# Fitting a helical minibinder to a helix-turn-helix protein

Arginine brings both a positive charge and a long, partly nonpolar stem to a protein surface. The site studied here, on a helix-turn-helix type 11 domain-containing protein from Sphingobium, set several arginines beside hydrophobic and neutral polar side chains. A 77-residue minibinder had to accommodate this mixture using three helices.

Target sequence: MTRQRLGRRQKAILDRLGHGDWVKGRALADDVGVLPTIIFNYVTRLRDRGFEIEGHNVRGYRLARRTAA

Starting binder sequence: SKEAKELLAELDRIFRELQKKYGSFVDQLKVFIEIVKEILKKADSEEEKRVARKVLRQAKEVLAEQIEIEEAEKASQ

All structures and effects on binding came from a predictive model's assessment of the interface, and none was measured. Each mutant was built on the running best, initially the starting design, and compared with it.

## Mutant 1

Histidine in place of the binder's Phe32, with arginine in place of both Gln58 and Gln66, made binding far less likely, by the model. Phe32, on helix 2, had packed against the target's Leu35. On helix 3, Gln58 had hydrogen-bonded to the backbone of target Gly33, while Gln66 grazed target Arg45. No reliable binding arrangement emerged. Added positive charge may have been repelled, but the three effects could not be separated.

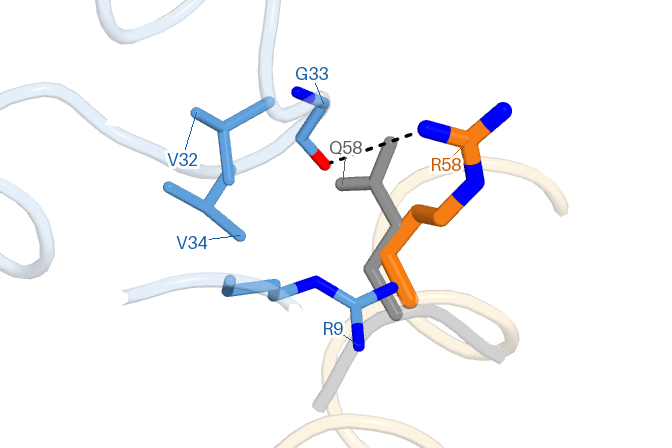
Arginine in place of binder Gln58, with target Arg9, Gly33 and Val34; in close-ups the old side chain is gray, the new one orange and the target's residues blue. Only one of the repeated predictions is pictured each time, with dashes for its possible hydrogen bonds; a bond that most other predictions lack is treated as absent in the text.

## Mutant 2

Leucine in place of Glu61, arginine in place of Glu65 and aspartate in place of Glu73 were together strongly disfavored by the calculation. These glutamates on the binder's helix 3 had formed salt bridges: Glu61 with target Arg9, Glu65 with target Arg8 and Arg9, and Glu73 with target Arg49. Removing one charge, reversing another and shortening the third side chain left the model unable to place the binder confidently.

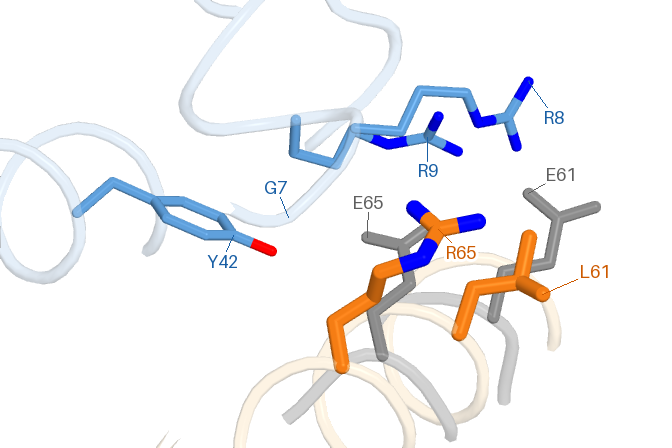
Leucine in place of binder Glu61 and arginine in place of Glu65, with target Arg8 and Arg9.

## Mutant 3

With valine in place of the binder's Phe15, the modelled interaction got weaker. The helix 1 ring had rested on the target's Thr37 and Ile38. The mutant's position was uncertain, perhaps because the smaller side chain covered too little surface in this design.

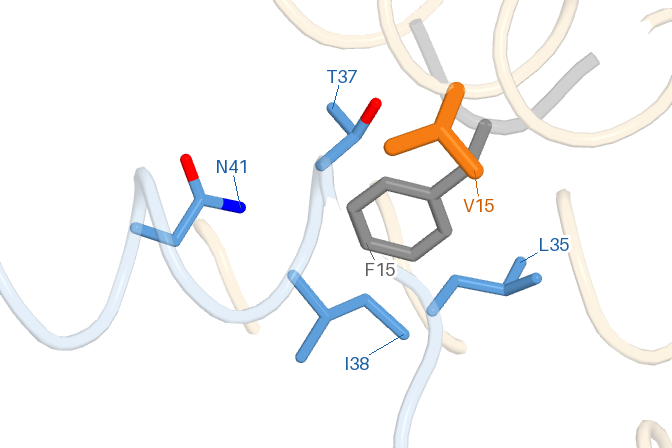
Valine in place of binder Phe15, with target Thr37 and Ile38.

## Mutant 4

Asparagine in place of Leu8, on the binder's helix 1, was expected to hurt. Leucine had only brushed the target's Leu35, yet no dependable complex was predicted without it. A polar amide may have suited that hydrophobic neighbor poorly.

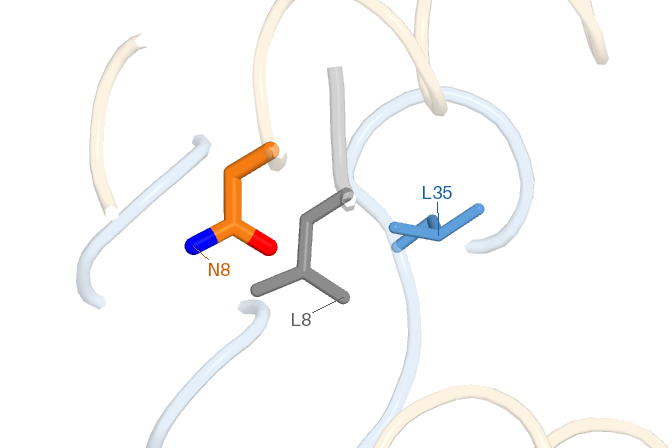
Asparagine in place of binder Leu8, with target Leu35.

## Mutant 5

Glutamine in place of the binder's Glu65 left the design much less likely to bind, by the model. Glutamate had paired with target Arg8 and Arg9 and packed against the latter. Glutamine is nearly the same shape but neutral, so the loss of a convincing docked structure pointed to a need for the charge itself.

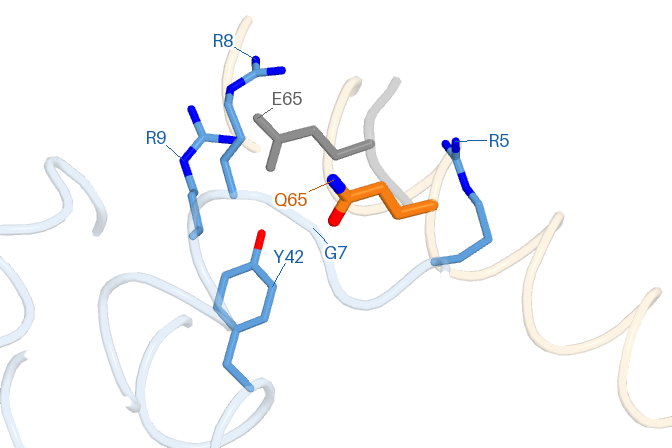
Glutamine in place of binder Glu65, with target Arg8 and Arg9.

## Mutant 6

Methionine in place of Val62, on the binder's helix 3, was favored by the calculation and gave a new running best. Valine had packed only against target Arg9, whereas methionine also reached target Val34, Ile38 and Tyr42. Its flexible, nonpolar chain apparently filled space that valine left open. The binder's Phe25 also gained contact with target Ile38, and its Glu73 paired with target Arg45, although Gln58 and Ile69 lost some packing.

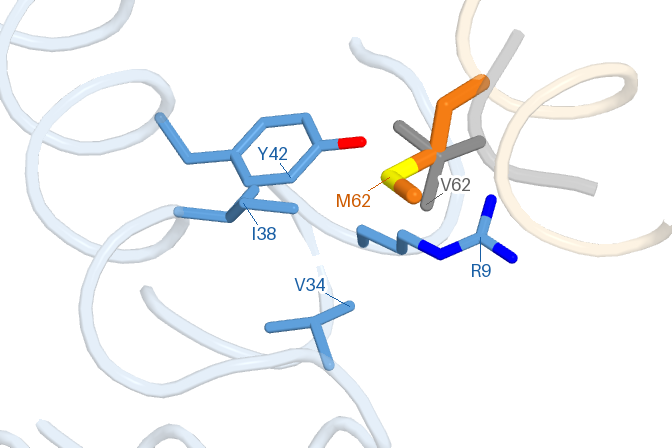
Methionine in place of binder Val62, with target Arg9, Val34, Ile38 and Tyr42.

## Mutant 7

The modelled interaction got stronger with valine in place of the binder's Ile69, and this change was kept. Both side chains made only glancing contacts from helix 3 to target Arg5, Gly7, Gln10 and Arg49, with valine adding Leu6. These hardly explained the gain. The binder may have settled differently, since its Gln19 now hydrogen-bonded to target Thr37, and its Gln58 and Glu73 packed against target Gly33 and Arg49, respectively.

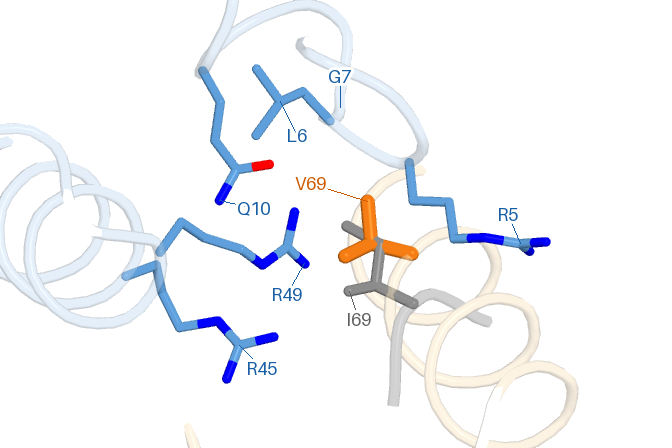
Valine in place of binder Ile69, with target Arg5, Leu6, Gly7, Gln10 and Arg49.

## Mutant 8

Lysine in place of the binder's Glu73 was expected to hurt severely. Glutamate had lain against target Arg49 in a salt bridge, but lysine found no lasting partner, as might be expected between like charges. The contacts just gained by the binder's Gln19 and Gln58 also disappeared.

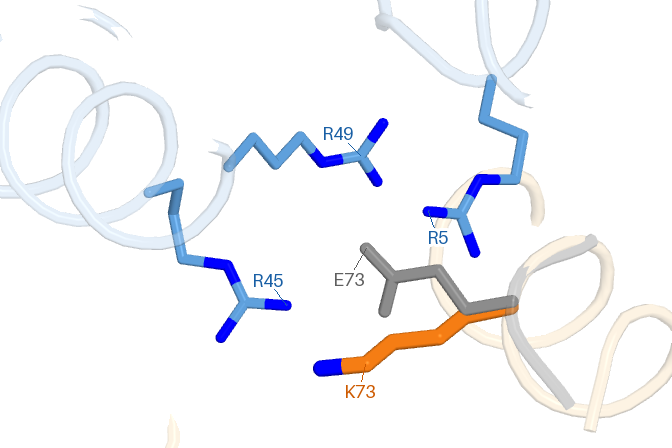
Lysine in place of binder Glu73, with target Arg45 and Arg49.

## Mutant 9

Valine in place of the binder's Arg16, together with glutamate in place of Met62, made the modelled interaction far weaker. Arg16, on helix 1, had scarcely met target Thr37, while Met62 had nestled among target Arg9, Val34, Ile38 and Tyr42. No clear binding mode remained. Burying a carboxylate there was a plausible cause, though this pair did not isolate it.

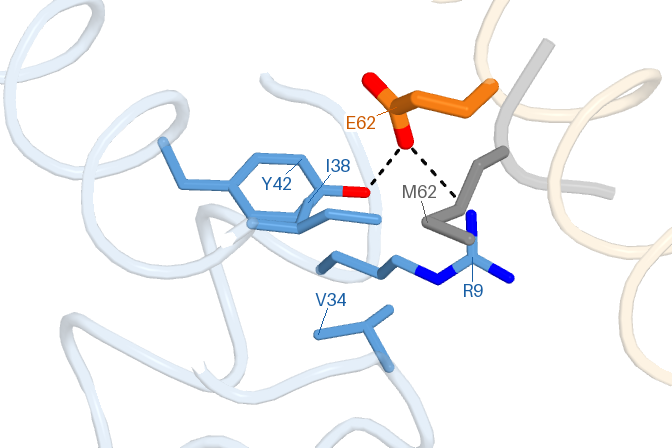
Glutamate in place of binder Met62, with target Arg9, Val34, Ile38 and Tyr42.

## Mutant 10

Lysine in place of the binder's Met62 was heavily disfavored by the calculation. Although long and flexible like methionine, lysine would bring a positive charge to a largely nonpolar patch beside target Arg9, and the model could not settle on a complex. The position seemed to require hydrophobicity as well as reach.

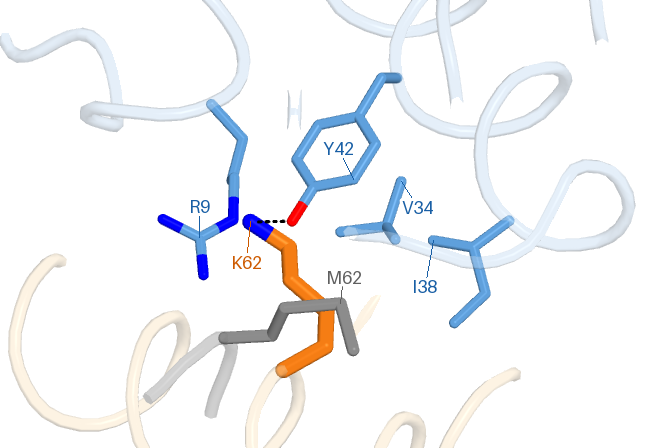
Lysine in place of binder Met62, with target Arg9, Val34, Ile38 and Tyr42.

## Mutant 11

Threonine in place of the binder's Asp12 and glutamate in place of Gln66 made binding more likely, by the model, and both entered the running best. On helix 1, threonine still packed against target Thr37 but lacked aspartate's hydrogen bond to its backbone. On helix 3, glutamate turned a marginal contact with target Arg45 into a salt bridge. That pairing offered an explanation, although either change could have contributed.

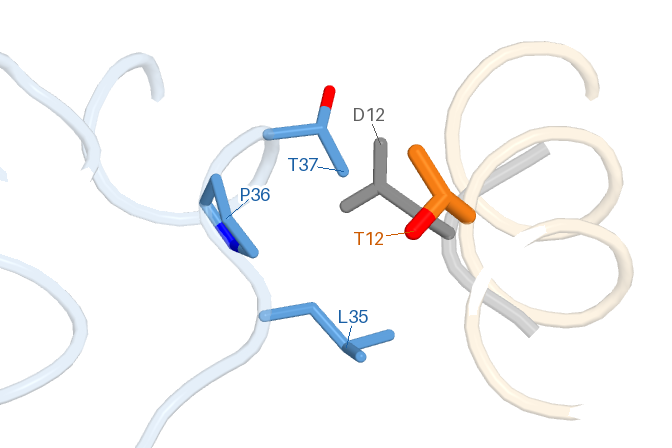
Threonine in place of binder Asp12, with target Leu35, Pro36 and Thr37.

## Mutant 12

With aspartate in place of the binder's Glu66 and serine in place of Ala72, the modelled interaction got much weaker. Aspartate still paired with target Arg45, but serine, on helix 3, largely lost alanine's packing against target Arg5. The binder's Glu65 traded both its salt bridges for a hydrogen bond to the backbone of target Arg8, and its Thr12 left target Thr37. A shorter acid may have pulled the helix out of position, but serine's share was unknown.

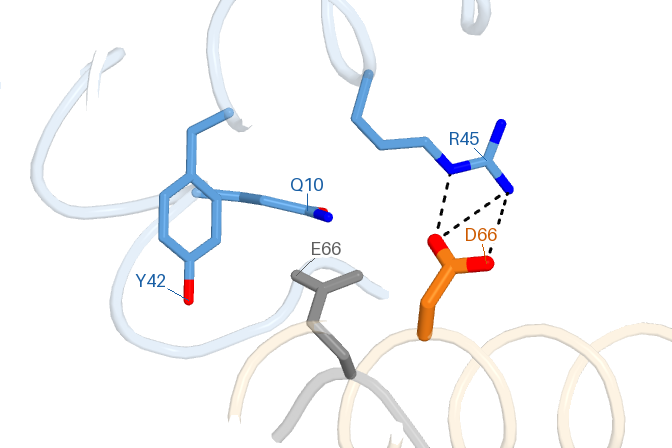
Aspartate in place of binder Glu66, with target Gln10, Tyr42 and Arg45.

## Mutant 13

Leucine in place of the binder's Phe25, with lysine in place of Ala72, was expected to hurt greatly. The helix 2 ring had covered target Ile38, Asn41 and Tyr42, and alanine had sat against target Arg5. The prediction gave no trustworthy arrangement. Lost aromatic surface, charge repulsion or both could have been responsible.

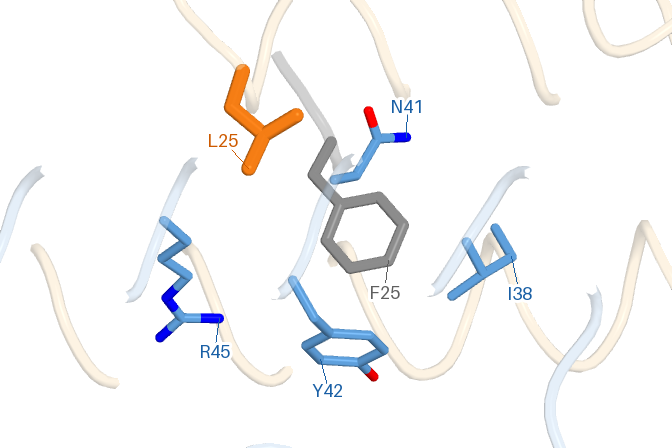
Leucine in place of binder Phe25, with target Ile38, Asn41 and Tyr42.

## Mutant 14

The calculation strongly disfavored isoleucine in place of the binder's Glu61. Salt bridges to target Arg8 and Arg9 gave way to a faint contact with Arg9, and the binder shifted. Its Thr12 and Phe15 moved off target Thr37 and onto Phe40, with Phe15 also leaving target Ile38. The acid had apparently helped to position the whole interface.

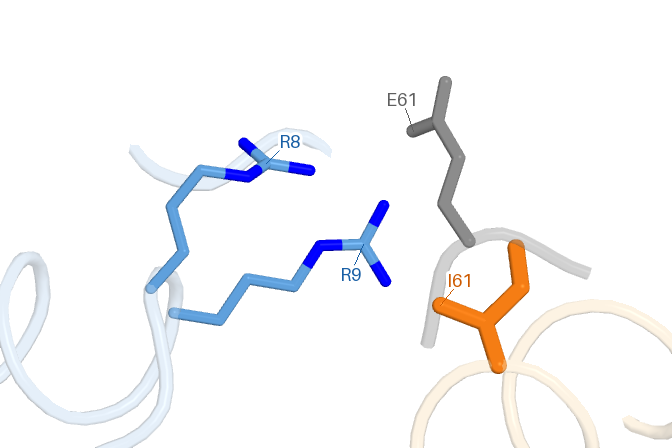
Isoleucine in place of binder Glu61, with target Arg8 and Arg9.

## Mutant 15

Glutamine in place of the binder's Glu66 and arginine in place of Ser76 made binding less likely, by the model. The salt bridge to target Arg45 was lost. Near the end of helix 3, where serine had made no stable contact, the new arginine packed against target Arg5, bringing like charges together. Both changes plausibly worsened the electrostatic match.

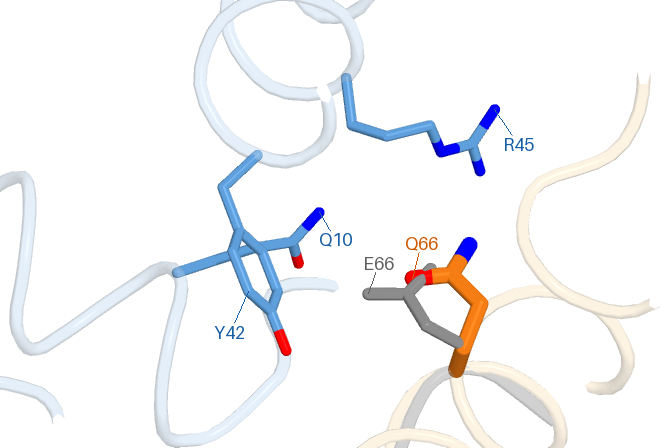
Glutamine in place of binder Glu66, with target Gln10 and Arg45.

## Mutant 16

Glycine in place of Ala4, lysine in place of Arg16 and alanine in place of Lys74 left the modelled interaction essentially unchanged, so the running best stood. Binder positions 4 and 74, on helices 1 and 3, had no consistent target contact before or after. Lysine preserved both arginine's charge and the packing it had by then made against target Thr37.

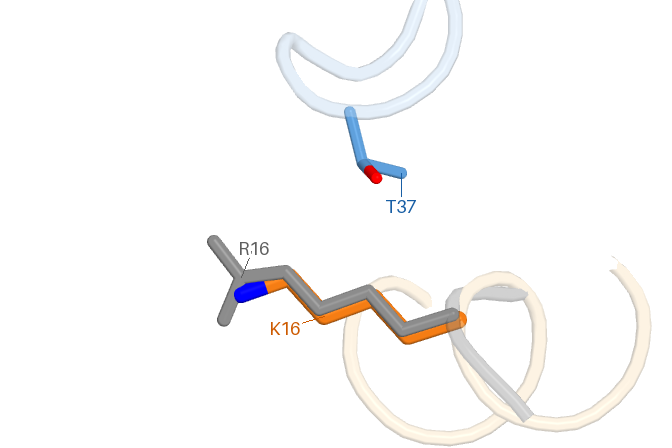
Lysine in place of binder Arg16, with target Thr37.

## Mutant 17

Tyrosine in place of Leu8, valine in place of Phe15 and isoleucine in place of Val26 were together expected to help, and all were kept. The binder's Tyr8 packed against target Leu35, which Leu8 had merely skimmed, while its Phe32 lost that contact. Val15 retained packing with target Thr37 and Ile38, and position 26, on helix 2, still had no regular target partner. Binder Glu66 gained a hydrogen bond to target Gln10, although Arg16 and Gln19 each lost a contact with target Thr37. Valine alone had been disfavored in mutant 3, so its effect probably depended on the surrounding sequence.

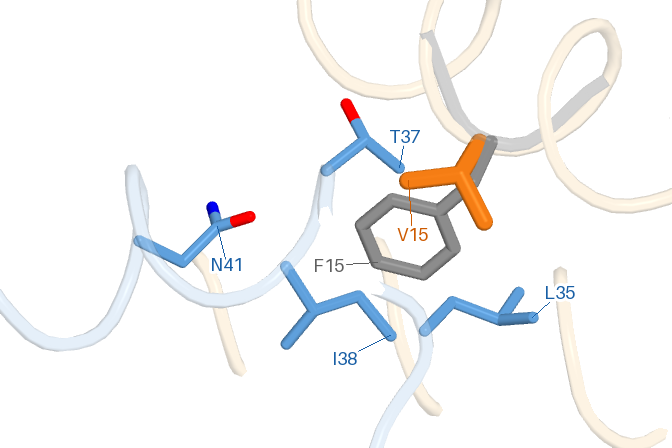
Valine in place of binder Phe15, with target Leu35, Thr37 and Ile38.

## What the target wanted from a binder

Mutant 17 was the best design overall, with a confidently predicted interface, and was far more likely to bind than the start, by the model. It carried Tyr8, Thr12, Val15, Ile26, Met62, Glu66 and Val69.

Final binder sequence: SKEAKELYAELTRIVRELQKKYGSFIDQLKVFIEIVKEILKKADSEEEKRVARKVLRQAKEMLAEEIEVEEAEKASQ

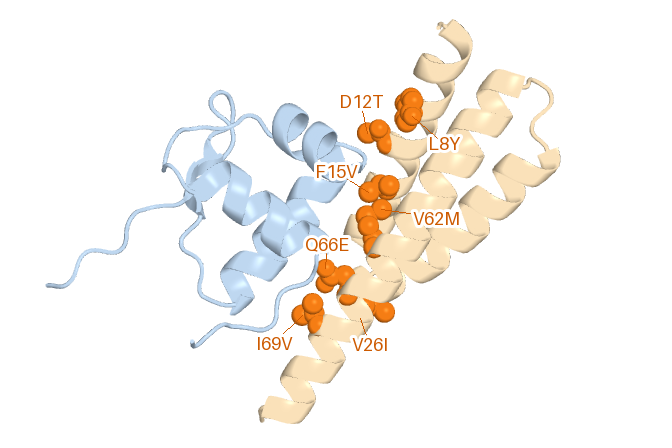
The final complex, with the target pale blue, the binder pale orange and side chains that differ from the start as orange spheres.

The predictions favored glutamates along the binder's helix 3: at 61 and 65 for target Arg8 and Arg9, at 73 for target Arg45 and Arg49, and, on evidence from paired changes, at 66 for target Arg45. Binder Glu68 also paired with target Arg5 but was never varied. Amid these charges, the model preferred a long nonpolar side chain at binder position 62, reaching target Val34, Ile38 and Tyr42, and valine over isoleucine at 69.

The favored design also covered target Leu35, Thr37, Ile38 and Tyr42 with an aromatic ring at each of binder positions 8 and 25 and compact side chains at 12 and 15, though these choices were favored only in combination. Its glutamines supplied hydrogen bonds, from 19 and 28 to target Asn41 and from 58 to the backbone of target Gly33.

The predictions argued against removing or reversing the charges at binder positions 61, 65 and 73, putting a charge at 62 or a small polar amide at 8, and adding positive residues opposite the target's arginines.